# Fitting a minibinder to a charged site on a CoA-binding protein

A protein surface that mixes charged and nonpolar groups poses a problem of bookkeeping. Covering a nonpolar patch releases water favorably, but covering a charge costs energy unless a partner replaces that water. The site studied here, on a CoA-binding protein from a Gammaproteobacteria bacterium, presented such a mixture across its helices and loops, and the binder was a 79-residue miniprotein. Every structure and outcome below was computed, and none came from a laboratory measurement.

Target sequence: MDSNQESDLQTAEHFRKTRTIAIVGMSADPARASHGVGKYLASYYKIIPVNPDCQAILGYPCYPSISAITEPVDFINIFQRSERVTLFVEEARAKKPAVFWMQLGIRSPVARQALEEAGITVVENQCTKIEHARLNRMGLL

Starting binder: MEKLKIIVINQANKSDSVELTFTFKTEEALEKFLKEAEKRLKKVLSRKDAPKNAYQETVDMLVDIADESPDIDLDIKRN

This is the structural model for those sequences.
């Protein structure tokens, strides 16, 4: 079993165990990646948009922050610029998701280290929609 | 069988890129891909902030087109 297949199996397990995904920086604008990814994921999961500038997106109530969410969150998907990701670390640690996933073009070694020390699986620089669709086609989901 | 390689470069961090290698079973599949990509790229670029940050949108859009066709194989390499 090569390292790519092992990583795919681990990622697939996280998706299979997930029920609720908080999407930090989800946009109401259909032209934005955060909207399209959220719409895709909403077919498979309960989606919680985190956006202080919106009341609702795709019929889902928006929350102003991760901390404002009062229900369990299994998976946090971040659409924030790399330099802003650390602003969400303490809220994420308190929420204790299984996964903290930084989208394509987003990396933060500081956030990754802090979150991994708290036992949270961190993914950087990947698109949840691309990986979910690919794993689903492979029959792993 | 035709191959097309597209490299999408993150304008916010130019060391950051995705290399998309498309393999088309037919010339027709390639032509359909090019027409659809042009159409969707216009929508991506019509946003006010497109010059600064269309990286995720562009990559996702190109992957979506490939995923929608049984005649296109796609290999993705990230830097």
């Amino acid at each position: 079993m090569d390292s790519n297949q092992e990583s795919d199996l681990q990622t697939a397990e996280h998706f299979r165990k997930t029920r609720t995904i908080a999407i930090v920086g989800m946009s109401a604008d259909p032209a934005r990646a955060s909207h399209g990814v959220g719409k895709y994921l909403a077919s498979y999961y309960k989606i919680i948009p985190v956006n202080p500038d919106c009341q609702a997106i795709l019929g889902y109530p928006c929350y102003p922050s991760i901390s404002a969410i009062t229900e369990p969150v299994d998976f946090i998907n971040i659409f924030q610029r790399s330099e802003r990701v650390t602003l969400f670390v303490e809220e994420a640690r308190a929420k204790k998701p299984a996964v903290f996933w930084m989208q394509l073009g987003i990396r933060s070694p500081v956030a990754r280290q802090a979150l991994e020390e708290a036992g949270i699986t961190v993914v950087e620089n990947q698109c949840t929609k691309i990986e979910h669709a690919r794993l689903n086609r492979m029959g792993l989901l | 069988m035709e191959k097309l390689k597209i490299i999408v470069i993150n304008q916010a961090n130019k060391s950051d890129s995705v290399e998309l290698t498309f393999t088309f079973k037919t010339e027709e599949a390639l032509e359909k891909f090019l027409k659809e990509a042009e159409k969707r790229l216009k929508k991506v670029l019509s946003r006010k902030d497109a010059p600064k940050n269309a990286y995720q949108e562009t990559v996702d859009m190109l992957v979506d087109i490939a995923d929608e066709s049984p005649d296109i194989d796609l290999d993705i390499k990230r830097n």

In the starting model, the binder's second helix lay across the site, reaching target residues R32 and A33, L104 and G105, and K129, I130 and R137. Binder loops and strands supplied further contacts. Each step made one replacement in the running best, which at first was the starting design.

## 1. Q56->N

The Q56->N variant was predicted to bind about on par with the running best. Binder Q56, in the second helix, rested against target L104, and the shorter asparagine did the same. Some contacts shifted elsewhere, but the amide apparently could lose a methylene at little cost. Q56 stayed.

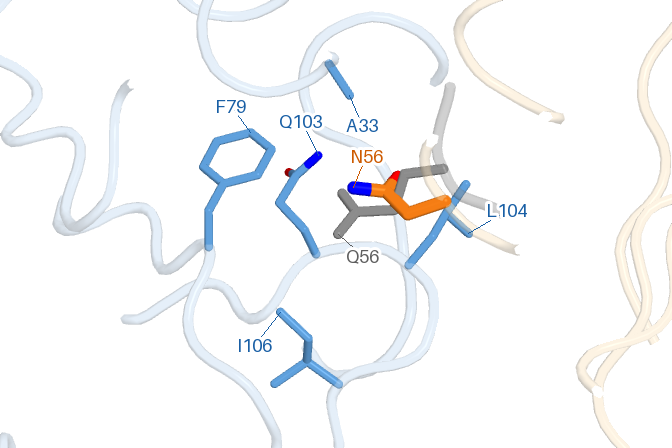
Q56->N beside target F79, Q103 and L104, with the old side chain gray, the new one orange and target residues blue. Only one of the repeated predictions is pictured each time, with dashes for its possible hydrogen bonds; the text follows the consensus of the predictions, so the two can differ.

## 2. D64->V

With D64->V, the modelled binder held the target less firmly. D64, on the same helix, had formed a salt bridge with target K129. Valine instead lay against target A33, with the binder in a different pose. A nonpolar group may have been a poor neighbor for the lysine, and the replacement was dropped.

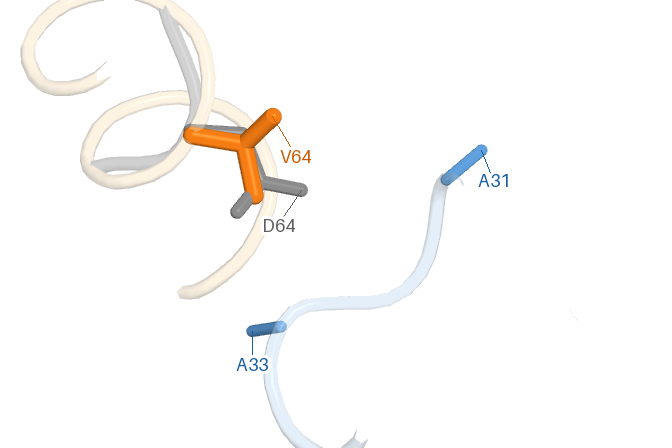
D64->V near target A31 and A33, with the old binder laid onto the new pose.

## 3. N79->W

The N79->W variant was expected to associate less readily than the running best. N79, the binder's terminal loop residue, had made a backbone hydrogen bond with target R107. Tryptophan only grazed target R107 and N125, and binder V18 lost contact with target L104. The large ring seemingly found no pocket to fill, so N79 remained.

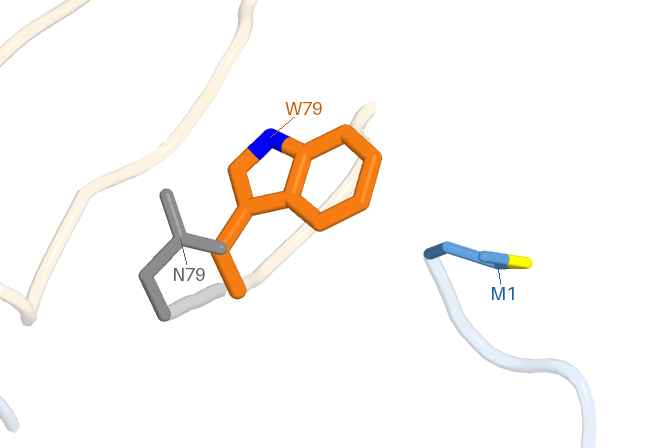
N79->W, drawn with target M1.

## 4. Y55->V

With Y55->V, predicted binding weakened sharply. Y55, in the binder's second helix, had lain against the target loop at L104 and G105. With valine, no reliable pose emerged. Glycine leaves the backbone exposed to a flat ring, and valine presumably could not cover that surface. Tyrosine stayed.

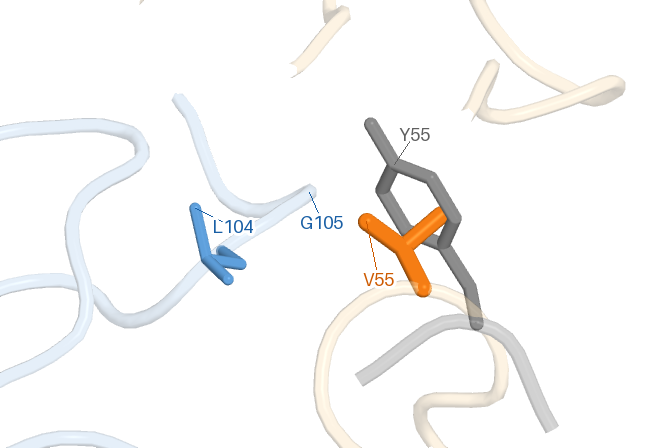
Y55->V with target L104 and G105.

## 5. D67->I

The D67->I variant was expected to show weaker binding than the running best. In the second helix, binder D67 had paired with target R137. Isoleucine leaned on target K129 and A133, while binder D60 picked up a salt bridge to K129 and the backbone of binder A66 bonded to R137. These gains apparently did not repay removing an acid from a basic neighborhood, and D67 was retained.

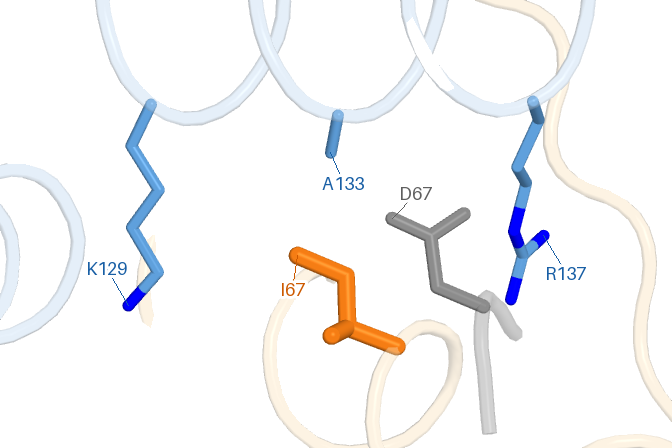
D67->I among target K129, A133 and R137.

## 6. V59->P

The computed effect of V59->P on binding was strongly detrimental. Binder V59 sat within the second helix, against target L104. Proline still touched that leucine, but the pose changed. Proline lacks the backbone NH needed for helical hydrogen bonding, so it may have distorted the helix. It was discarded.

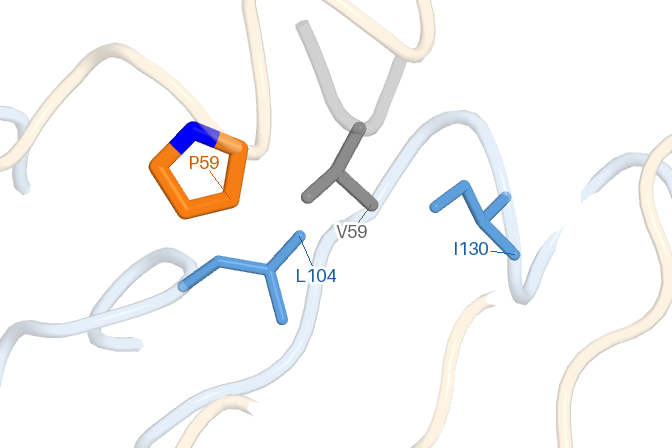
V59->P beside target L104 and I130.

## 7. V59->A

V59->A gave a binder predicted to be looser than the running best. Where valine had pressed on target L104, alanine only brushed L104 and I130. Binder N79 also lost its bond to target R107, and binder R78 approached the like-charged target R134. Alanine suits a helix, so the likelier fault was too little nonpolar bulk. V59 stayed.

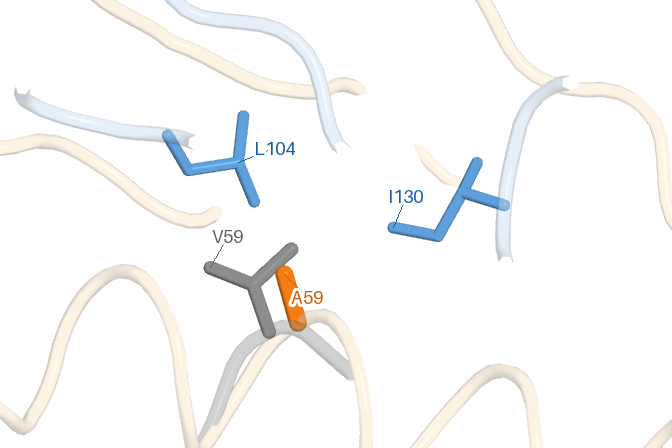
V59->A with target L104 and I130.

## 8. E57->A

With E57->A, the binder was predicted to hold the target far less firmly. E57, in the second helix, had nestled against target R32 and A33, forming a salt bridge with the arginine and a hydrogen bond to the alanine's backbone. A methyl group can make neither bond, which plausibly explained why no dependable pose was found. E57 was kept.

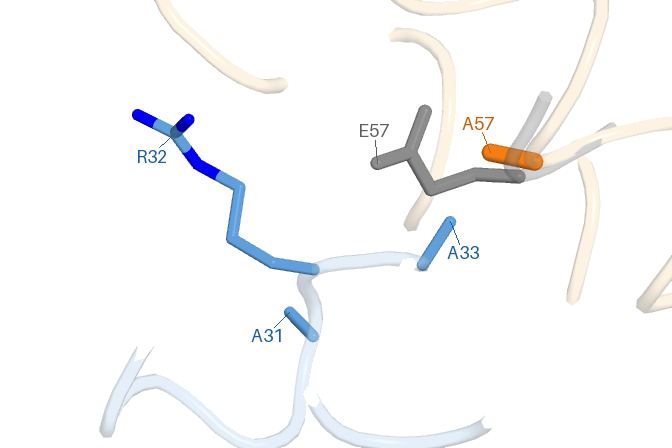
E57->A at target A31, R32 and A33.

## 9. Y55->H

The Y55->H variant was computed to associate far less readily than the running best. Histidine made only glancing contact with target L104 and G105, which tyrosine had covered, and binder V18 left L104 too. Aromaticity alone seemed insufficient when the ring was smaller and more polar. Y55 remained.

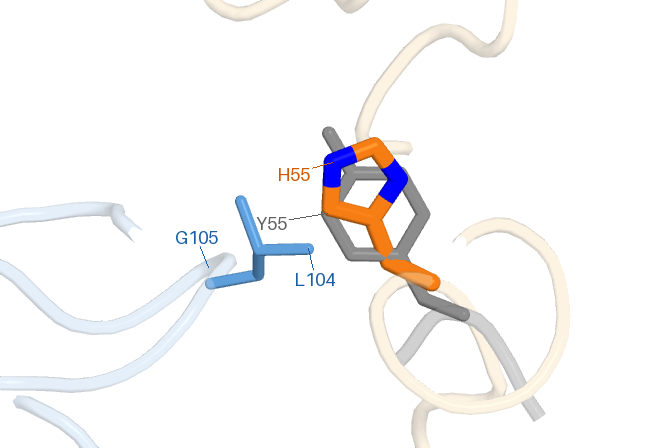
Y55->H beside target L104 and G105.

## 10. V59->L

With V59->L, modelled binding weakened greatly. Valine's fit against target L104 gave way to a complex with no trustworthy pose. Leucine is nonpolar and favors helices, so its extra length or different branching was the probable obstacle. Together with alanine, it suggested a narrow size tolerance, and V59 was retained.

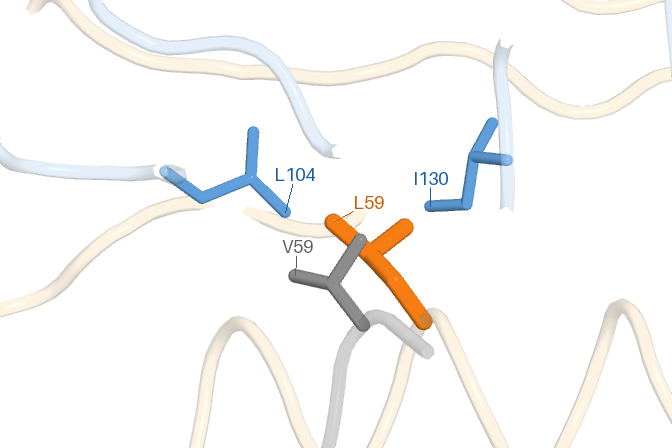
V59->L near target L104 and I130.

## 11. Y55->T

The Y55->T variant was expected to show much weaker binding than the running best. Threonine kept a hydroxyl but lacked the ring that had covered target L104 and G105, and the binder could not be placed reliably. A hydroxyl so near the backbone apparently offered no substitute. Tyrosine stayed.

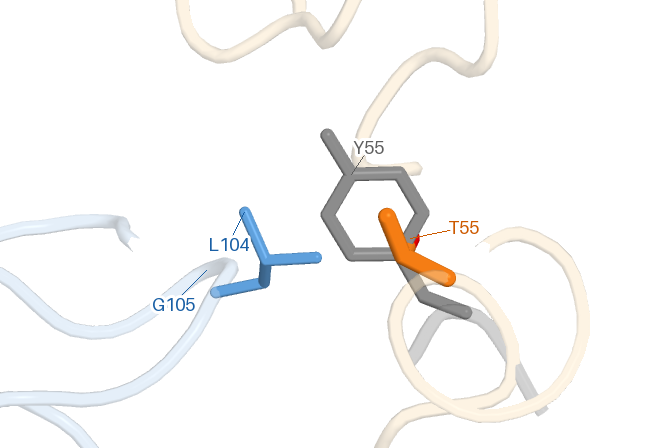
Y55->T with target L104 and G105.

## 12. Y55->N

The predicted effect of Y55->N was severely detrimental. A small amide replaced the ring lying on target L104 and G105, and again no convincing pose resulted. All the replacements tried here were smaller than tyrosine, suggesting that this loop needed a broad covering surface. Y55 was kept.

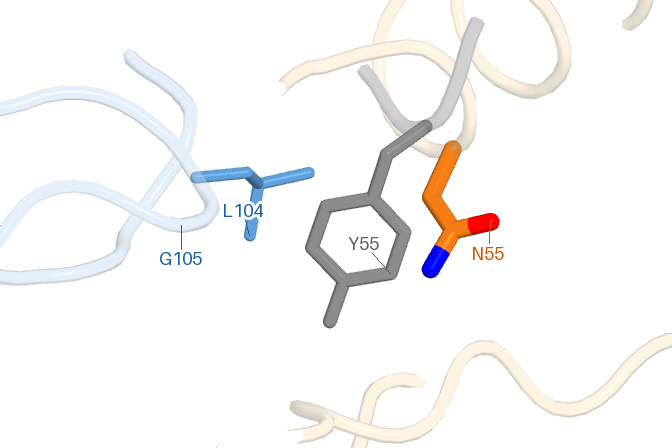
Y55->N next to target L104 and G105.

## 13. D60->V

D60->V gave a binder predicted to be tighter than the running best. In the second helix, binder D60 had only skimmed target A33, V37, C127 and I130, whereas valine settled against A33 and V37. This probably exchanged a poorly accommodated charge for useful nonpolar packing. Elsewhere, binder D67 switched from target R137 to K129, binder K52 moved against target R81, and binder V18 left target L104. This variant became the running best.

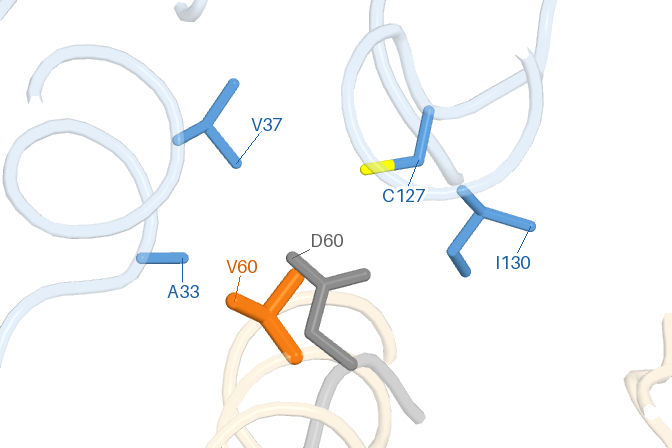
D60->V among target A33, V37, C127 and I130.

## 14. D64->E

With D64->E, the modelled binder held the target more firmly. Aspartate had formed a salt bridge with target K129, but the longer glutamate only lightly touched G36, V37 and K129. Meanwhile, binder Q56 gained a hydrogen bond to target Q103. The glutamate's own contacts did not explain the gain, though it preserved the negative charge and generally suits helices better than aspartate. The new running best carried both V60 and E64.

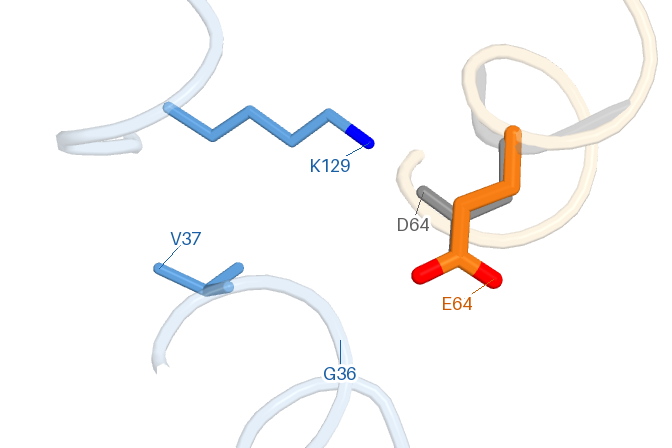
D64->E near target G36, V37 and K129.

## 15. E57->D

The E57->D variant was expected to associate about as readily as the running best. Aspartate lost glutamate's packing on target A33 but preserved the salt bridge to R32 and the bond to the A33 backbone. Nearby, binder N53 engaged R32 and binder R47 paired with target D29, while binder Q56 lost target F79 and Q103. Given the alanine result, the carboxylate seemed to matter more than its reach. E57 stayed.

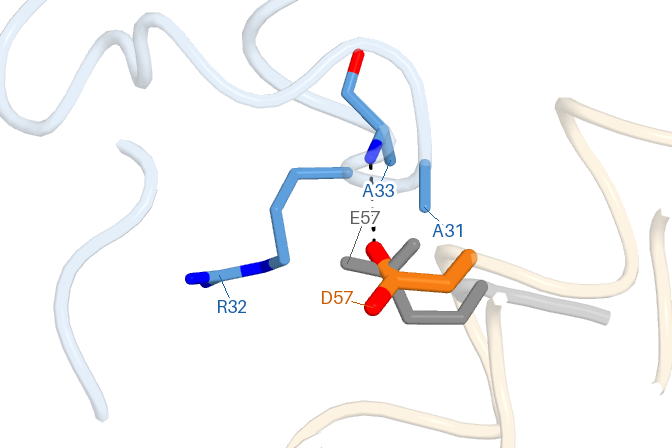
E57->D with target A31, R32 and A33.

## 16. D16->N

With D16->N, predicted binding weakened. D16, in a binder loop, had formed a salt bridge with target R107. Asparagine merely grazed target G105, R107 and N125, and the pose shifted, with binder R47 leaving target A31 and R32 for D29. Because these side chains are similar in shape, the lost charge was the likely cause. D16 was retained.

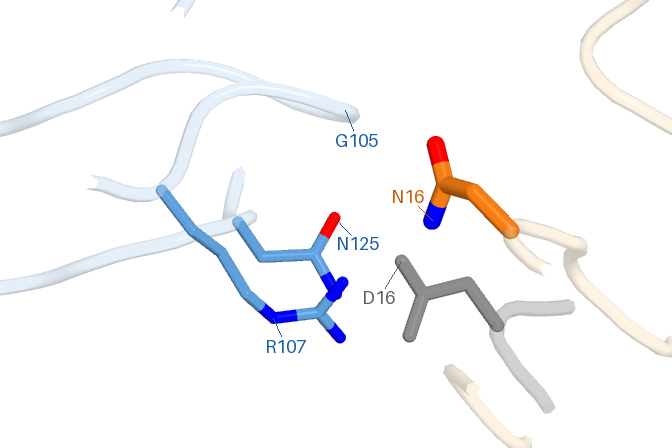
D16->N beside target G105, R107 and N125.

## 17. Q56->Y

The Q56->Y variant was expected to show far weaker binding than the running best. By now, binder Q56 touched target A33, F79 and L104 and hydrogen-bonded to Q103. Tyrosine kept these contacts and also reached target C127. However, the pose shifted, and although new salt bridges formed elsewhere, binder Y55 lost its packing on L104. The added bulk may have pushed that neighbor out of place, so Q56 stayed.

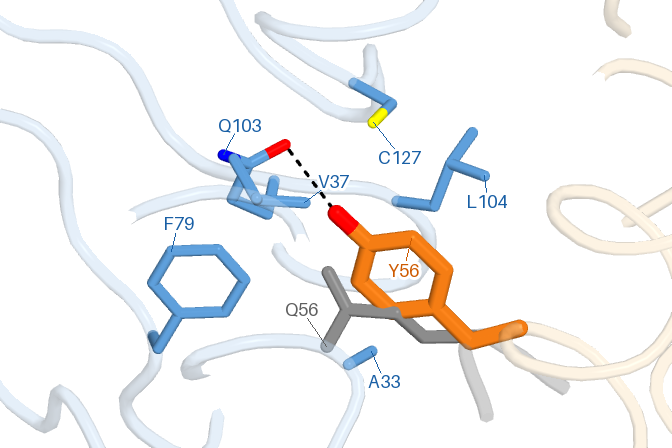
Q56->Y among target A33, F79, Q103, L104 and C127.

## 18. K43->R

The computed effect of K43->R on binding was roughly neutral. K43, in the binder's first helix, had no consistent contact with the target, and arginine only brushed target A31. Exchanging positive side chains at the margin apparently changed little, and K43 remained.

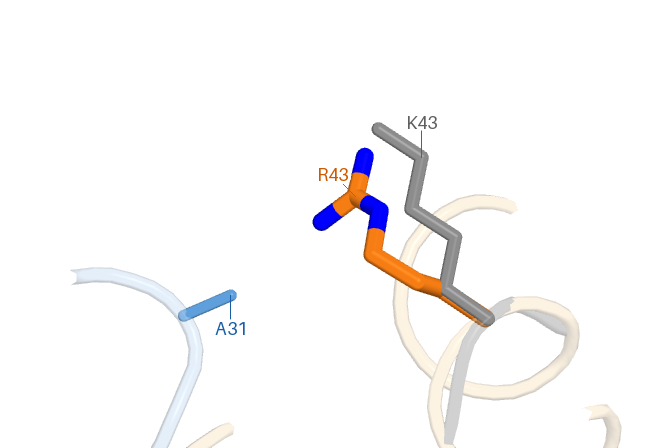
K43->R near target A31.

## What the target asked of a binder

The best design overall was the one from step 14, carrying D60->V and D64->E. It had a confidently modelled interface and was predicted to bind far better than the starting design.

Final binder: MEKLKIIVINQANKSDSVELTFTFKTEEALEKFLKEAEKRLKKVLSRKDAPKNAYQETVVMLVEIADESPDIDLDIKRN

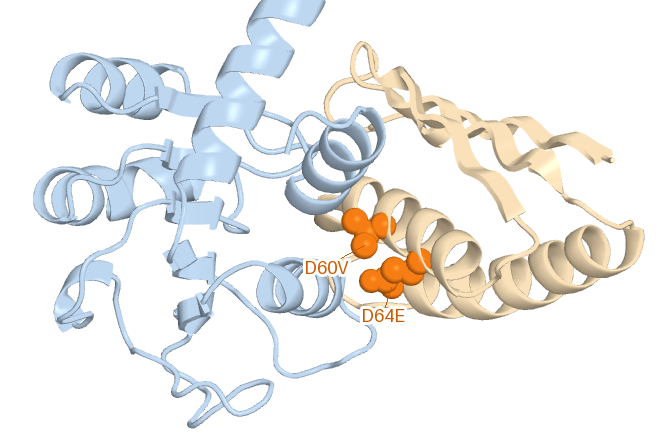
The whole final complex, with the target pale blue, the binder pale orange and the side chains at positions 60 and 64 as orange spheres.

The predictions favored a closely fitted second helix. Binder position 55 needed tyrosine's broad ring over target L104 and G105. Position 59 preferred valine against L104 to either a smaller or a larger side chain, and valine at 60 suited target A33 and V37. Position 56 accepted a modest amide, either glutamine or asparagine.

Around this center, the predictions favored acids facing the target's basic residues: glutamate or aspartate at binder position 57 for R32 and the A33 backbone, aspartate at 16 for R107, and aspartate at 67 for K129 or R137. Glutamate was preferred at 64, even without a steady salt bridge.

The changes to avoid, by these predictions, were neutralizing those acids, shrinking Y55, putting proline at 59, and adding large rings at 56 or 79. Nonpolar replacement paid off where an acid had faced a nonpolar patch without a partner, and it was costly where the acid had been paired with a positive charge.